Nanobody mutations against a bacterial tartrate dehydratase beta subunit/class I fumarate hydratase

A phenylalanine on a beta strand, surrounded by mostly nonpolar neighbours, marks the site on this target, a bacterial tartrate dehydratase beta subunit/class I fumarate hydratase. Every structure and binding effect described here is predicted by computation rather than measured.

Target sequence, possibly a single domain: MTEQRRLSLPLNRDELKTLAMGDACLLTGTMYMLRDAGHIRLLAELHEQGSLPYGLDGQAIFYAGPTPPSAGRPFGAVGPTTASRMDFAAPELYHAGIAATLGKGVRSDEVRQACIDTGSVYFVTTGGAAALLAKCVTSGEVVAYDDLGTEALRRIEVVDFPAFVGIDTAGACIYD

Starting nanobody: EVQLVESGGGLVQAGGSLRLSCVASGIISGVYFMAWYRQPPGNERDWVATILFDMTDYADSVKGRFTVSRDNAKNTLYLQMNSLEPEDTATYYCWDEIREIWGQGTLVTVSS

In silico complex, binder last:
């Protein structure tokens, strides 16, 4: 029987080490949304300046794009996209200092190894609950790549945002 | 091995109620992120309800009549079905949203 864990973002490395594959978590604080095209931009900037821009060091990236505002909320829905589409970028981003990613589905062996190497995690959530996830988002703003529209880099504030540990810092994976 | 086993189906008269259960075994994360689907005879499987921690969502056709809930101490998901209509006749399945696993199904037949 796994009890839920209430966690404050950003998670530090000591907290990350306490997470185990399958843990059910409620996340509160700041995280970032970024999708496919935004990752291409972020990698280019990382390569040019040698470090994560926009205050992303130690932060979490949620692989999602928003829908228009609804019902007084900043987004009508926020559904994760297939996480493996970001596997081209994720190992390098983890090694540069990203502490967690959130998405749906399986990840590559390289992502699992990056989680081990850096003491980082991958959280799983689902697109089937996109409207429910939107209720957990209290604010959002574009911080970079505004020309990419829904794939722009966004900083969001969340309260009790549900996420499940898909890969822990020891490399244990919920899909194995 | 992870398994989901539904129960509580049966024959009921229109206007009646049933409570379905889905017992999860081998699931490490509990029943925090689960859904109910139903498959009417000769039709595709339709979404009924989702529970994600304490948040719930329902298909329009069942809203106000059906309530999803869970008991994590028992690894059990419930679907309380009230004011049943013949159109609710279907095989009901629970679904683990994280592991993408279906249960075996339990048949509900609503007679007029």
């Amino acid at each position: 029987m796994t009890e839920q864990r209430r966690l404050s973002l950003p998670l530090n490395r000591d907290e990350l080490k306490t997470l185990a594959m399958g843990d059910a978590c409620l996340l509160t604080g700041t995280m970032y949304m970024l999708r496919d095209a935004g990752h291409i931009r972020l990698l280019a900037e990382l390569h040019e300046q040698g470090s994560l821009p926009y205050g992303l060091d130690g932060q979490a990236i949620f692989y999602a794009g928003p829908t228009p505002p609804s019902a007084g909320r900043p987004f009508g829905a926020v559904g994760p996209t297939t996480a493996s589409r970001m596997d081209f970028a994720a190992p390098e981003l983890y090694h540069a200092g990203i502490a967690a990613t959130l998405g749906k589905g399986v990840r590559s062996d390289e992502v699992r190894q990056a989680c081990i190497d850096t003491g980082s995690v991958y959280f799983v959530t689902t697109g089937g609950a996109a409207a429910l996830l939107a209720k957990c988002v209290t604010s959002g703003e574009v911080v970079a790549y505004d020309d990419l529209g829904t794939e722009a880099l966004r900083r969001i504030e969340v309260v009790d945002f549900p996420a499940f540990v898909g890969i822990d810092t020891a490399g244990a994976c919920i899909y194995d | 091995e992870v398994q989901l086993v539904e129960s509580g189906g049966g024959l009921v008269q229109a206007g009646g109620s049933l409570r379905l259960s889905c017992v999860a075994s081998g699931i490490i994360s509990g029943v925090y992120f689960m859904a109910w689907y139903r498959q009417p005879p000769g039709n595709e499987r339709d979404w009924v309800a989702t529970i994600l921690f304490d948040m719930t969502d329902y298909a329009d056709s069942v809203k106000g009549r059906f309530t999803v809930s869970r008991d994590n101490a028992k690894n059990t998901l419930y679907l309380q079905m009230n004011s049943l209509e013949p159109e609710d006749t279907a095989t009901y399945y629970c679904w683990d949203e994280i592991r993408e696993i279906w249960g075996q199904g339990t048949l509900v037949t609503v007679s007029s």

Numbering runs sequentially along each chain and follows no antibody scheme. The phenylalanine is target F164. All mutations are in the binder, and each mutant is made from and compared with the current lead, initially the starting nanobody.

1. What does S to R at position 29, in CDR1, do? Result: Predicted binding is essentially unchanged, and the mutation is not kept. Arginine retains serine's contact with target G22 and adds a salt bridge to target D23. Binder Y32 loses its hydrogen bond to the backbone of target Q4, which may offset the gain.

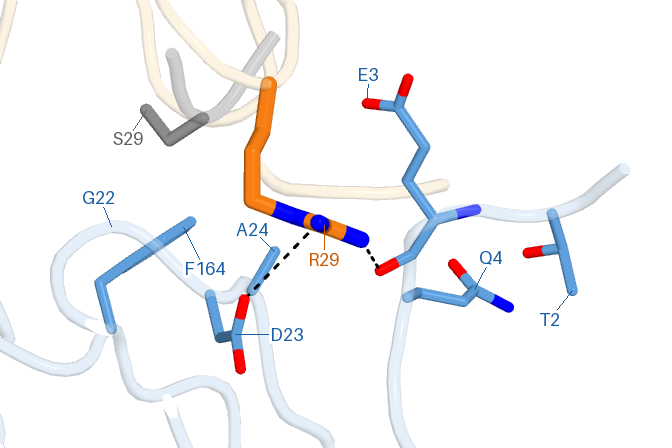
S to R at position 29 near target G22 and D23, with the old side chain gray, the new one orange and target residues blue. In every panel, a dashed line is a polar contact in that particular model; the text follows the consensus of the predictions, so the two can differ.

2. How does R to N at position 99, in CDR3, fare? Result: The mutant ranks about level with the current lead, which stays. Arginine rests against target I174, whereas the shorter asparagine finds no lasting partner. That arginine contact seems to contribute little.

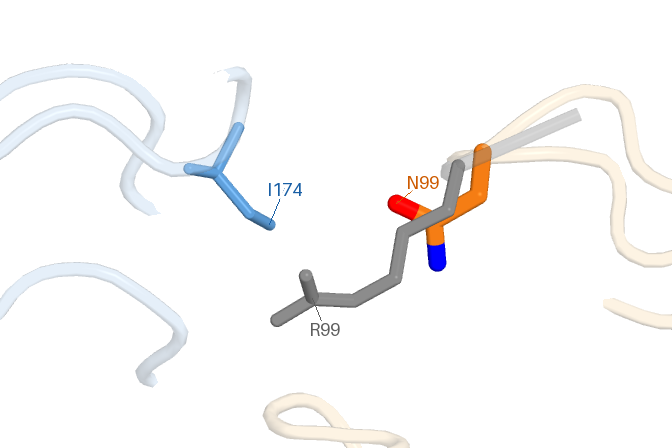
R to N at position 99, beside target I174.

3. What follows from F to L at position 33, in CDR1, together with I to R at position 98, in CDR3? Result: Computed binding goes down, and both are dropped. Residue 33 keeps target T126 and A129 but trades F164 for G128, while residue 98 keeps target F164 but trades V124 for I174. The binder shifts, and its Y32 loses hydrogen bonds to the target backbone. Poorer nonpolar cover around target F164 is a plausible cause, but neither mutation can be blamed alone.

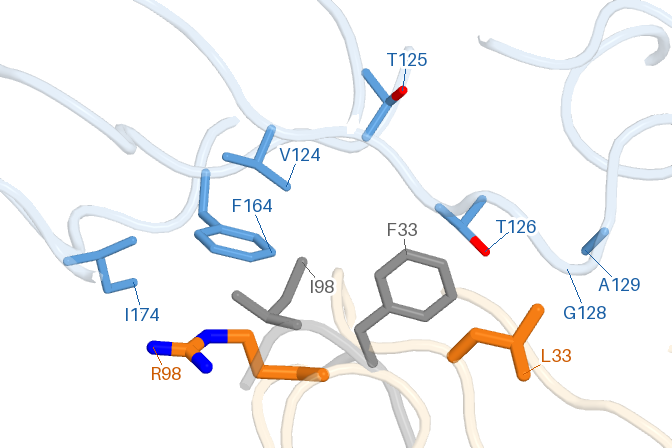
F to L at position 33 and I to R at position 98, with target V124, T126, A129 and F164.

4. Does R to S at position 99 make a difference? Result: Computed binding holds about steady, so arginine remains. Like asparagine, serine gives up target I174 without a stable replacement, again suggesting that the arginine is dispensable.

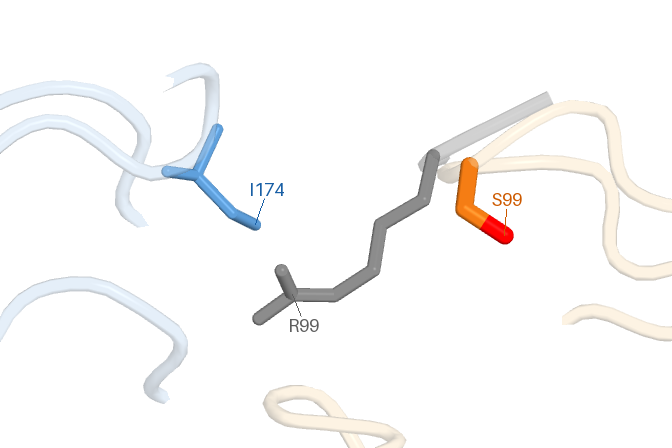
R to S at position 99, with target I174.

5. What is the effect of I to F at position 28, in CDR1? Result: The ranking hardly moves, and isoleucine stays. Isoleucine lies against target M21, while the larger ring only grazes target M1 and G22. Binder D57 also loses target L132. The contacts do not explain why these losses are tolerated.

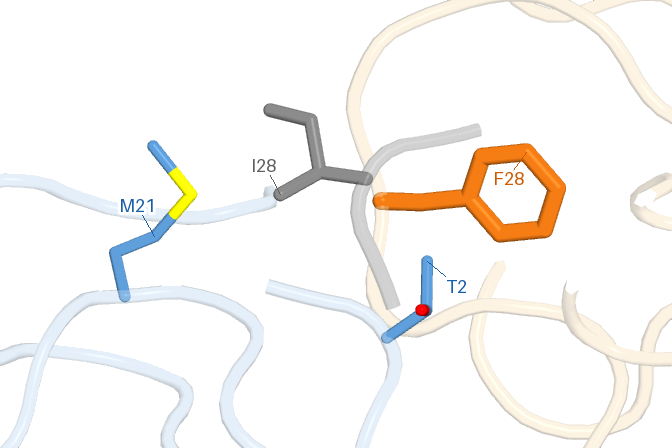
I to F at position 28, near target T2 and M21.

6. What happens with Y to W at position 32, in CDR1, plus R to F at position 99? Result: Predicted binding is improved, and this mutant becomes the current lead. Tryptophan gives up tyrosine's hydrogen bonds to the backbone of target T2 and Q4, but still touches target T2, Q4, A24 and F164 and adds E3. Binder F99 only brushes target I174, where arginine made fuller contact. The broader ring at 32 may help, though the two effects are not separated.

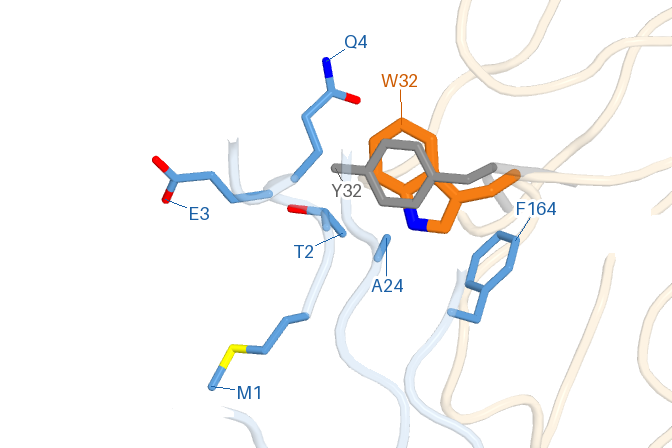
Y to W at position 32, among target T2, E3, Q4, A24 and F164.

7. How does E to S at position 97, in CDR3, compare? Result: It scores about the same as the current lead and is set aside. Glutamate leans on target T126, and serine hydrogen bonds to it instead. Elsewhere, binder F33 gains target P162 and A163 while binder F53 loses target F164, so the changes may cancel.

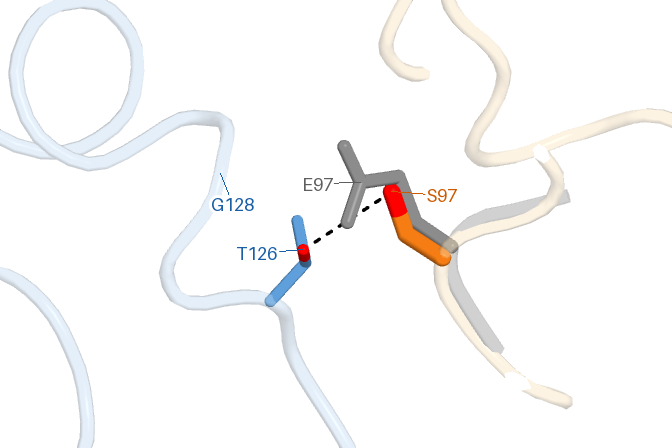
E to S at position 97, by target T126 and G128.

8. What comes of F to H at position 33 with D to Q at position 57, in CDR2? Result: Predicted binding is about unchanged, and neither is carried forward. Histidine preserves the contacts with target T126, A129 and F164 and adds a hydrogen bond to T126. Glutamine touches target L132, as aspartate does. Such similar packing probably accounts for the tie.

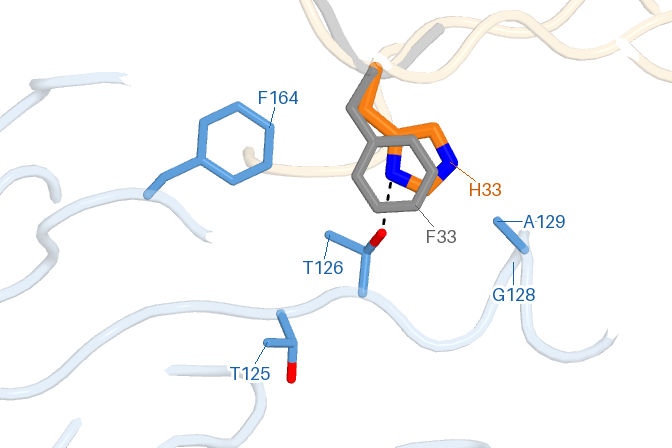
F to H at position 33, with target T126, A129 and F164.

9. What does E to L at position 97 do? Result: The mutant ranks better and takes over as the current lead. Leucine keeps the contact with target T126, extends to target G128, and forms a backbone hydrogen bond with T126. Binder I28 also gains target I174, and binder F33 gains target T125 and P162 while leaving A129. A nonpolar side chain may settle against this target loop more readily than a charged one.

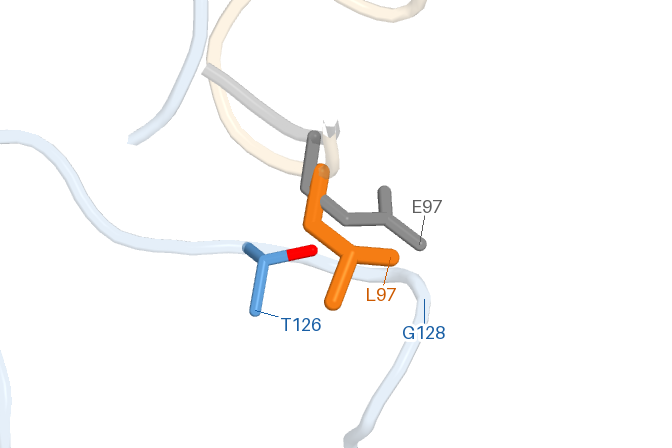
E to L at position 97, next to target T126 and G128.

10. How does S to T at position 29 fare? Result: Computed binding goes up, and T29 joins the current lead. Serine by now touches target F164, and so does threonine. The added methyl group may fit the ring more snugly, but the unchanged contacts do not establish a reason.

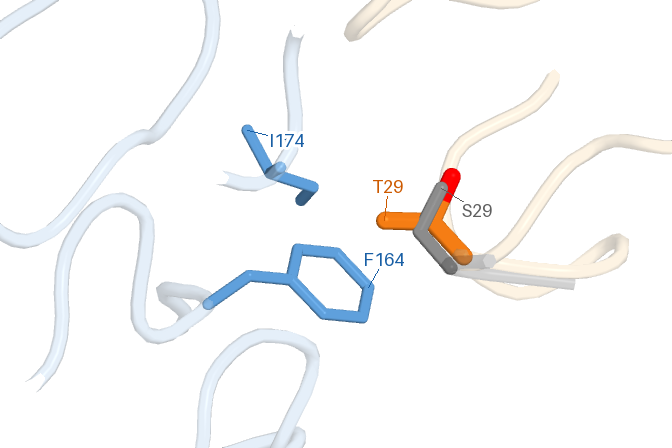
S to T at position 29, with target F164 and I174.

11. What is the effect of L to K at position 52, in CDR2? Result: Predicted binding is sharply reduced, and leucine stays. Leucine nestles among target T126, A129 and the helical L132 and L133. The lysine mutant cannot be placed reliably on the target, so its contacts are unknown. The likely problem is burying a charge in a largely nonpolar patch.

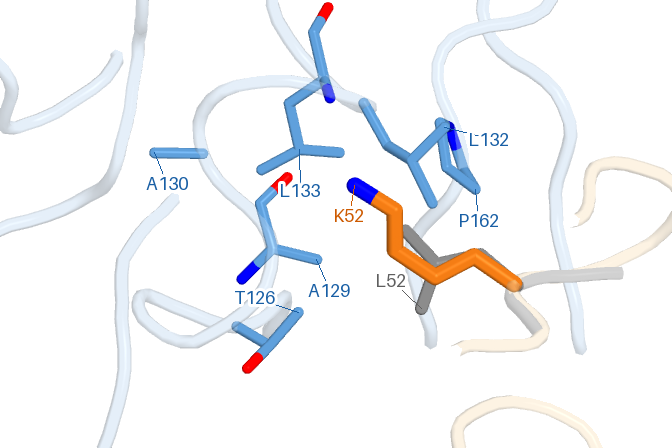
L to K at position 52, laid onto the earlier design's pose, with target T126, A129, L132 and L133.

12. What happens with T to F at position 29? Result: The mutant scores below the current lead and is discarded. The ring keeps target F164 and adds M21, G22 and I174, but binder I28 loses target M21 and I174. The bulky side chain appears to gain its contacts by displacing its neighbour.

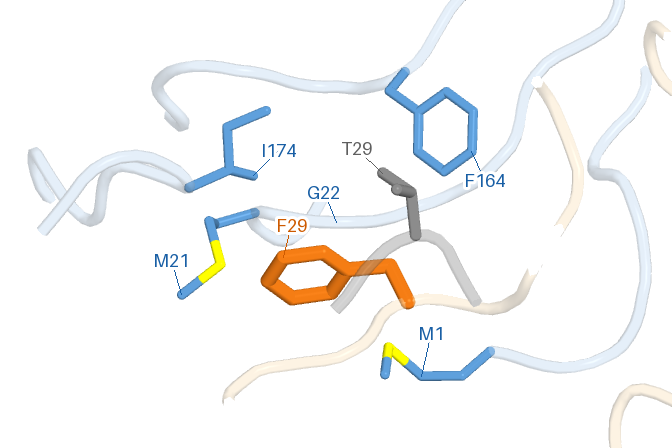
T to F at position 29, among target M21, G22, F164 and I174.

13. Does F to L at position 53, in CDR2, make a difference? Result: It is predicted to impair binding, so phenylalanine is retained. Leucine still meets target Q4, L26 and P162 but no longer reaches A24 or F164. Spanning these strands seems to take the breadth of a ring as well as a nonpolar surface.

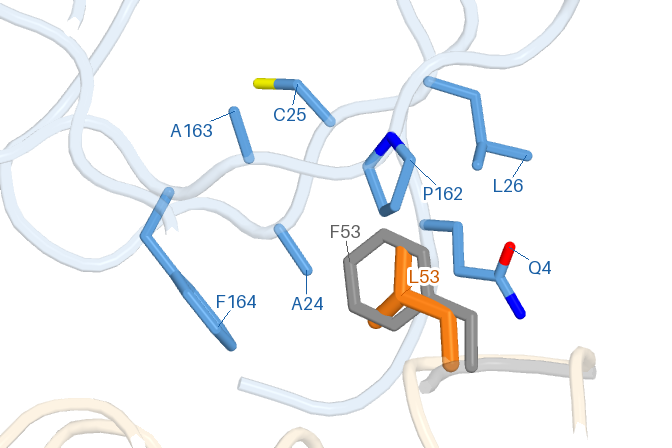
F to L at position 53, facing target Q4, A24, L26, P162 and F164.

14. What follows from I to N at position 28 with L to Y at position 97? Result: The mutant ranks far worse, and both are rejected. Asparagine only skims target M21, G22 and I174, which isoleucine sits against. Tyrosine still touches target T126 and G128, but the backbone hydrogen bond is gone. Polarity at 28, bulk at 97 or both could be responsible.

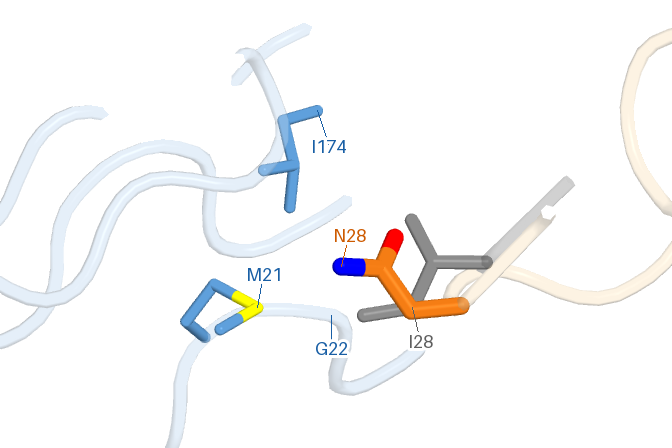
I to N at position 28, with target M21, G22 and I174.

15. How does L to N at position 97 compare? Result: Computed binding goes down, and the current lead stands. Asparagine loses the backbone hydrogen bond and scarcely reaches target T126 and G128. Binder F33 also slips off target T125 and P162, and binder L52 off target T126. Since asparagine is close to leucine in size, nonpolar character probably matters here.

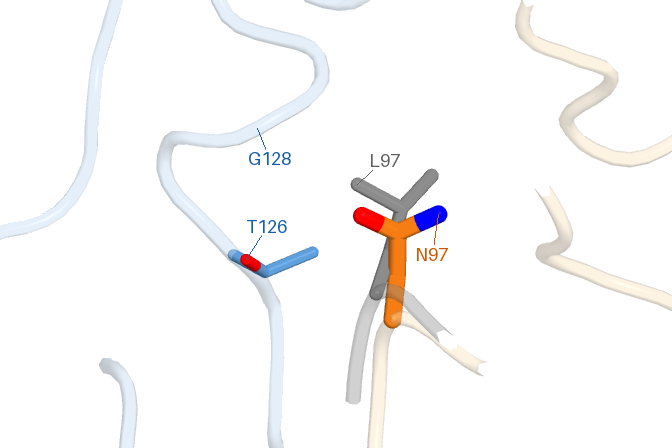
L to N at position 97, near target T126 and G128.

The best design overall is mutant 10, which ranks far better than the start and has a confidently predicted interface. It carries S to T at position 29, Y to W at position 32, E to L at position 97 and R to F at position 99.

Final sequence: EVQLVESGGGLVQAGGSLRLSCVASGIITGVWFMAWYRQPPGNERDWVATILFDMTDYADSVKGRFTVSRDNAKNTLYLQMNSLEPEDTATYYCWDLIFEIWGQGTLVTVSS

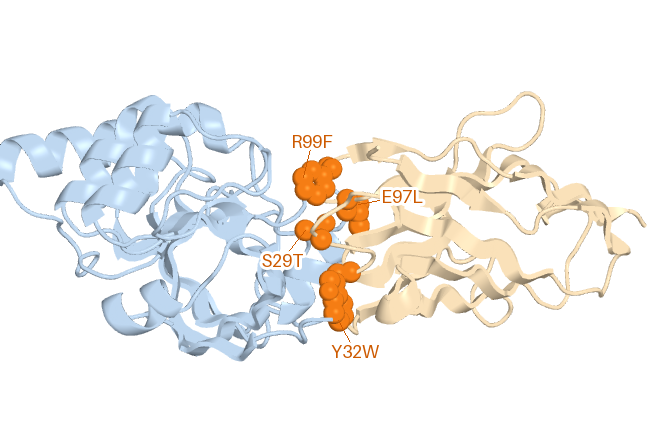
The whole final complex, with the target pale blue, the binder pale orange and side chains that differ from the start as orange spheres.

The predictions favor a binder that surrounds target F164 with well-fitted, mostly nonpolar side chains: a compact threonine at 29, aromatic rings at 32, 33 and 53, and isoleucine at 98. They also favor leucine at 52 against the target helix, and leucine at 97 with its backbone hydrogen bond to target T126. Single mutations support the choices at 29, 52, 53 and 97, whereas the evidence for binder W32, F33, I98 and F99 comes only from pairs. Position 99 tolerates smaller polar residues, and position 28 accepts either isoleucine or phenylalanine in the starting design.

The changes to avoid are lysine at 52, a bulky ring at 29, loss of the ring at 53 and a polar side chain at 97, along with the pairings of L33 with R98 and N28 with Y97. An added salt bridge or hydrogen bond is not by itself a reason to expect stronger binding to this site.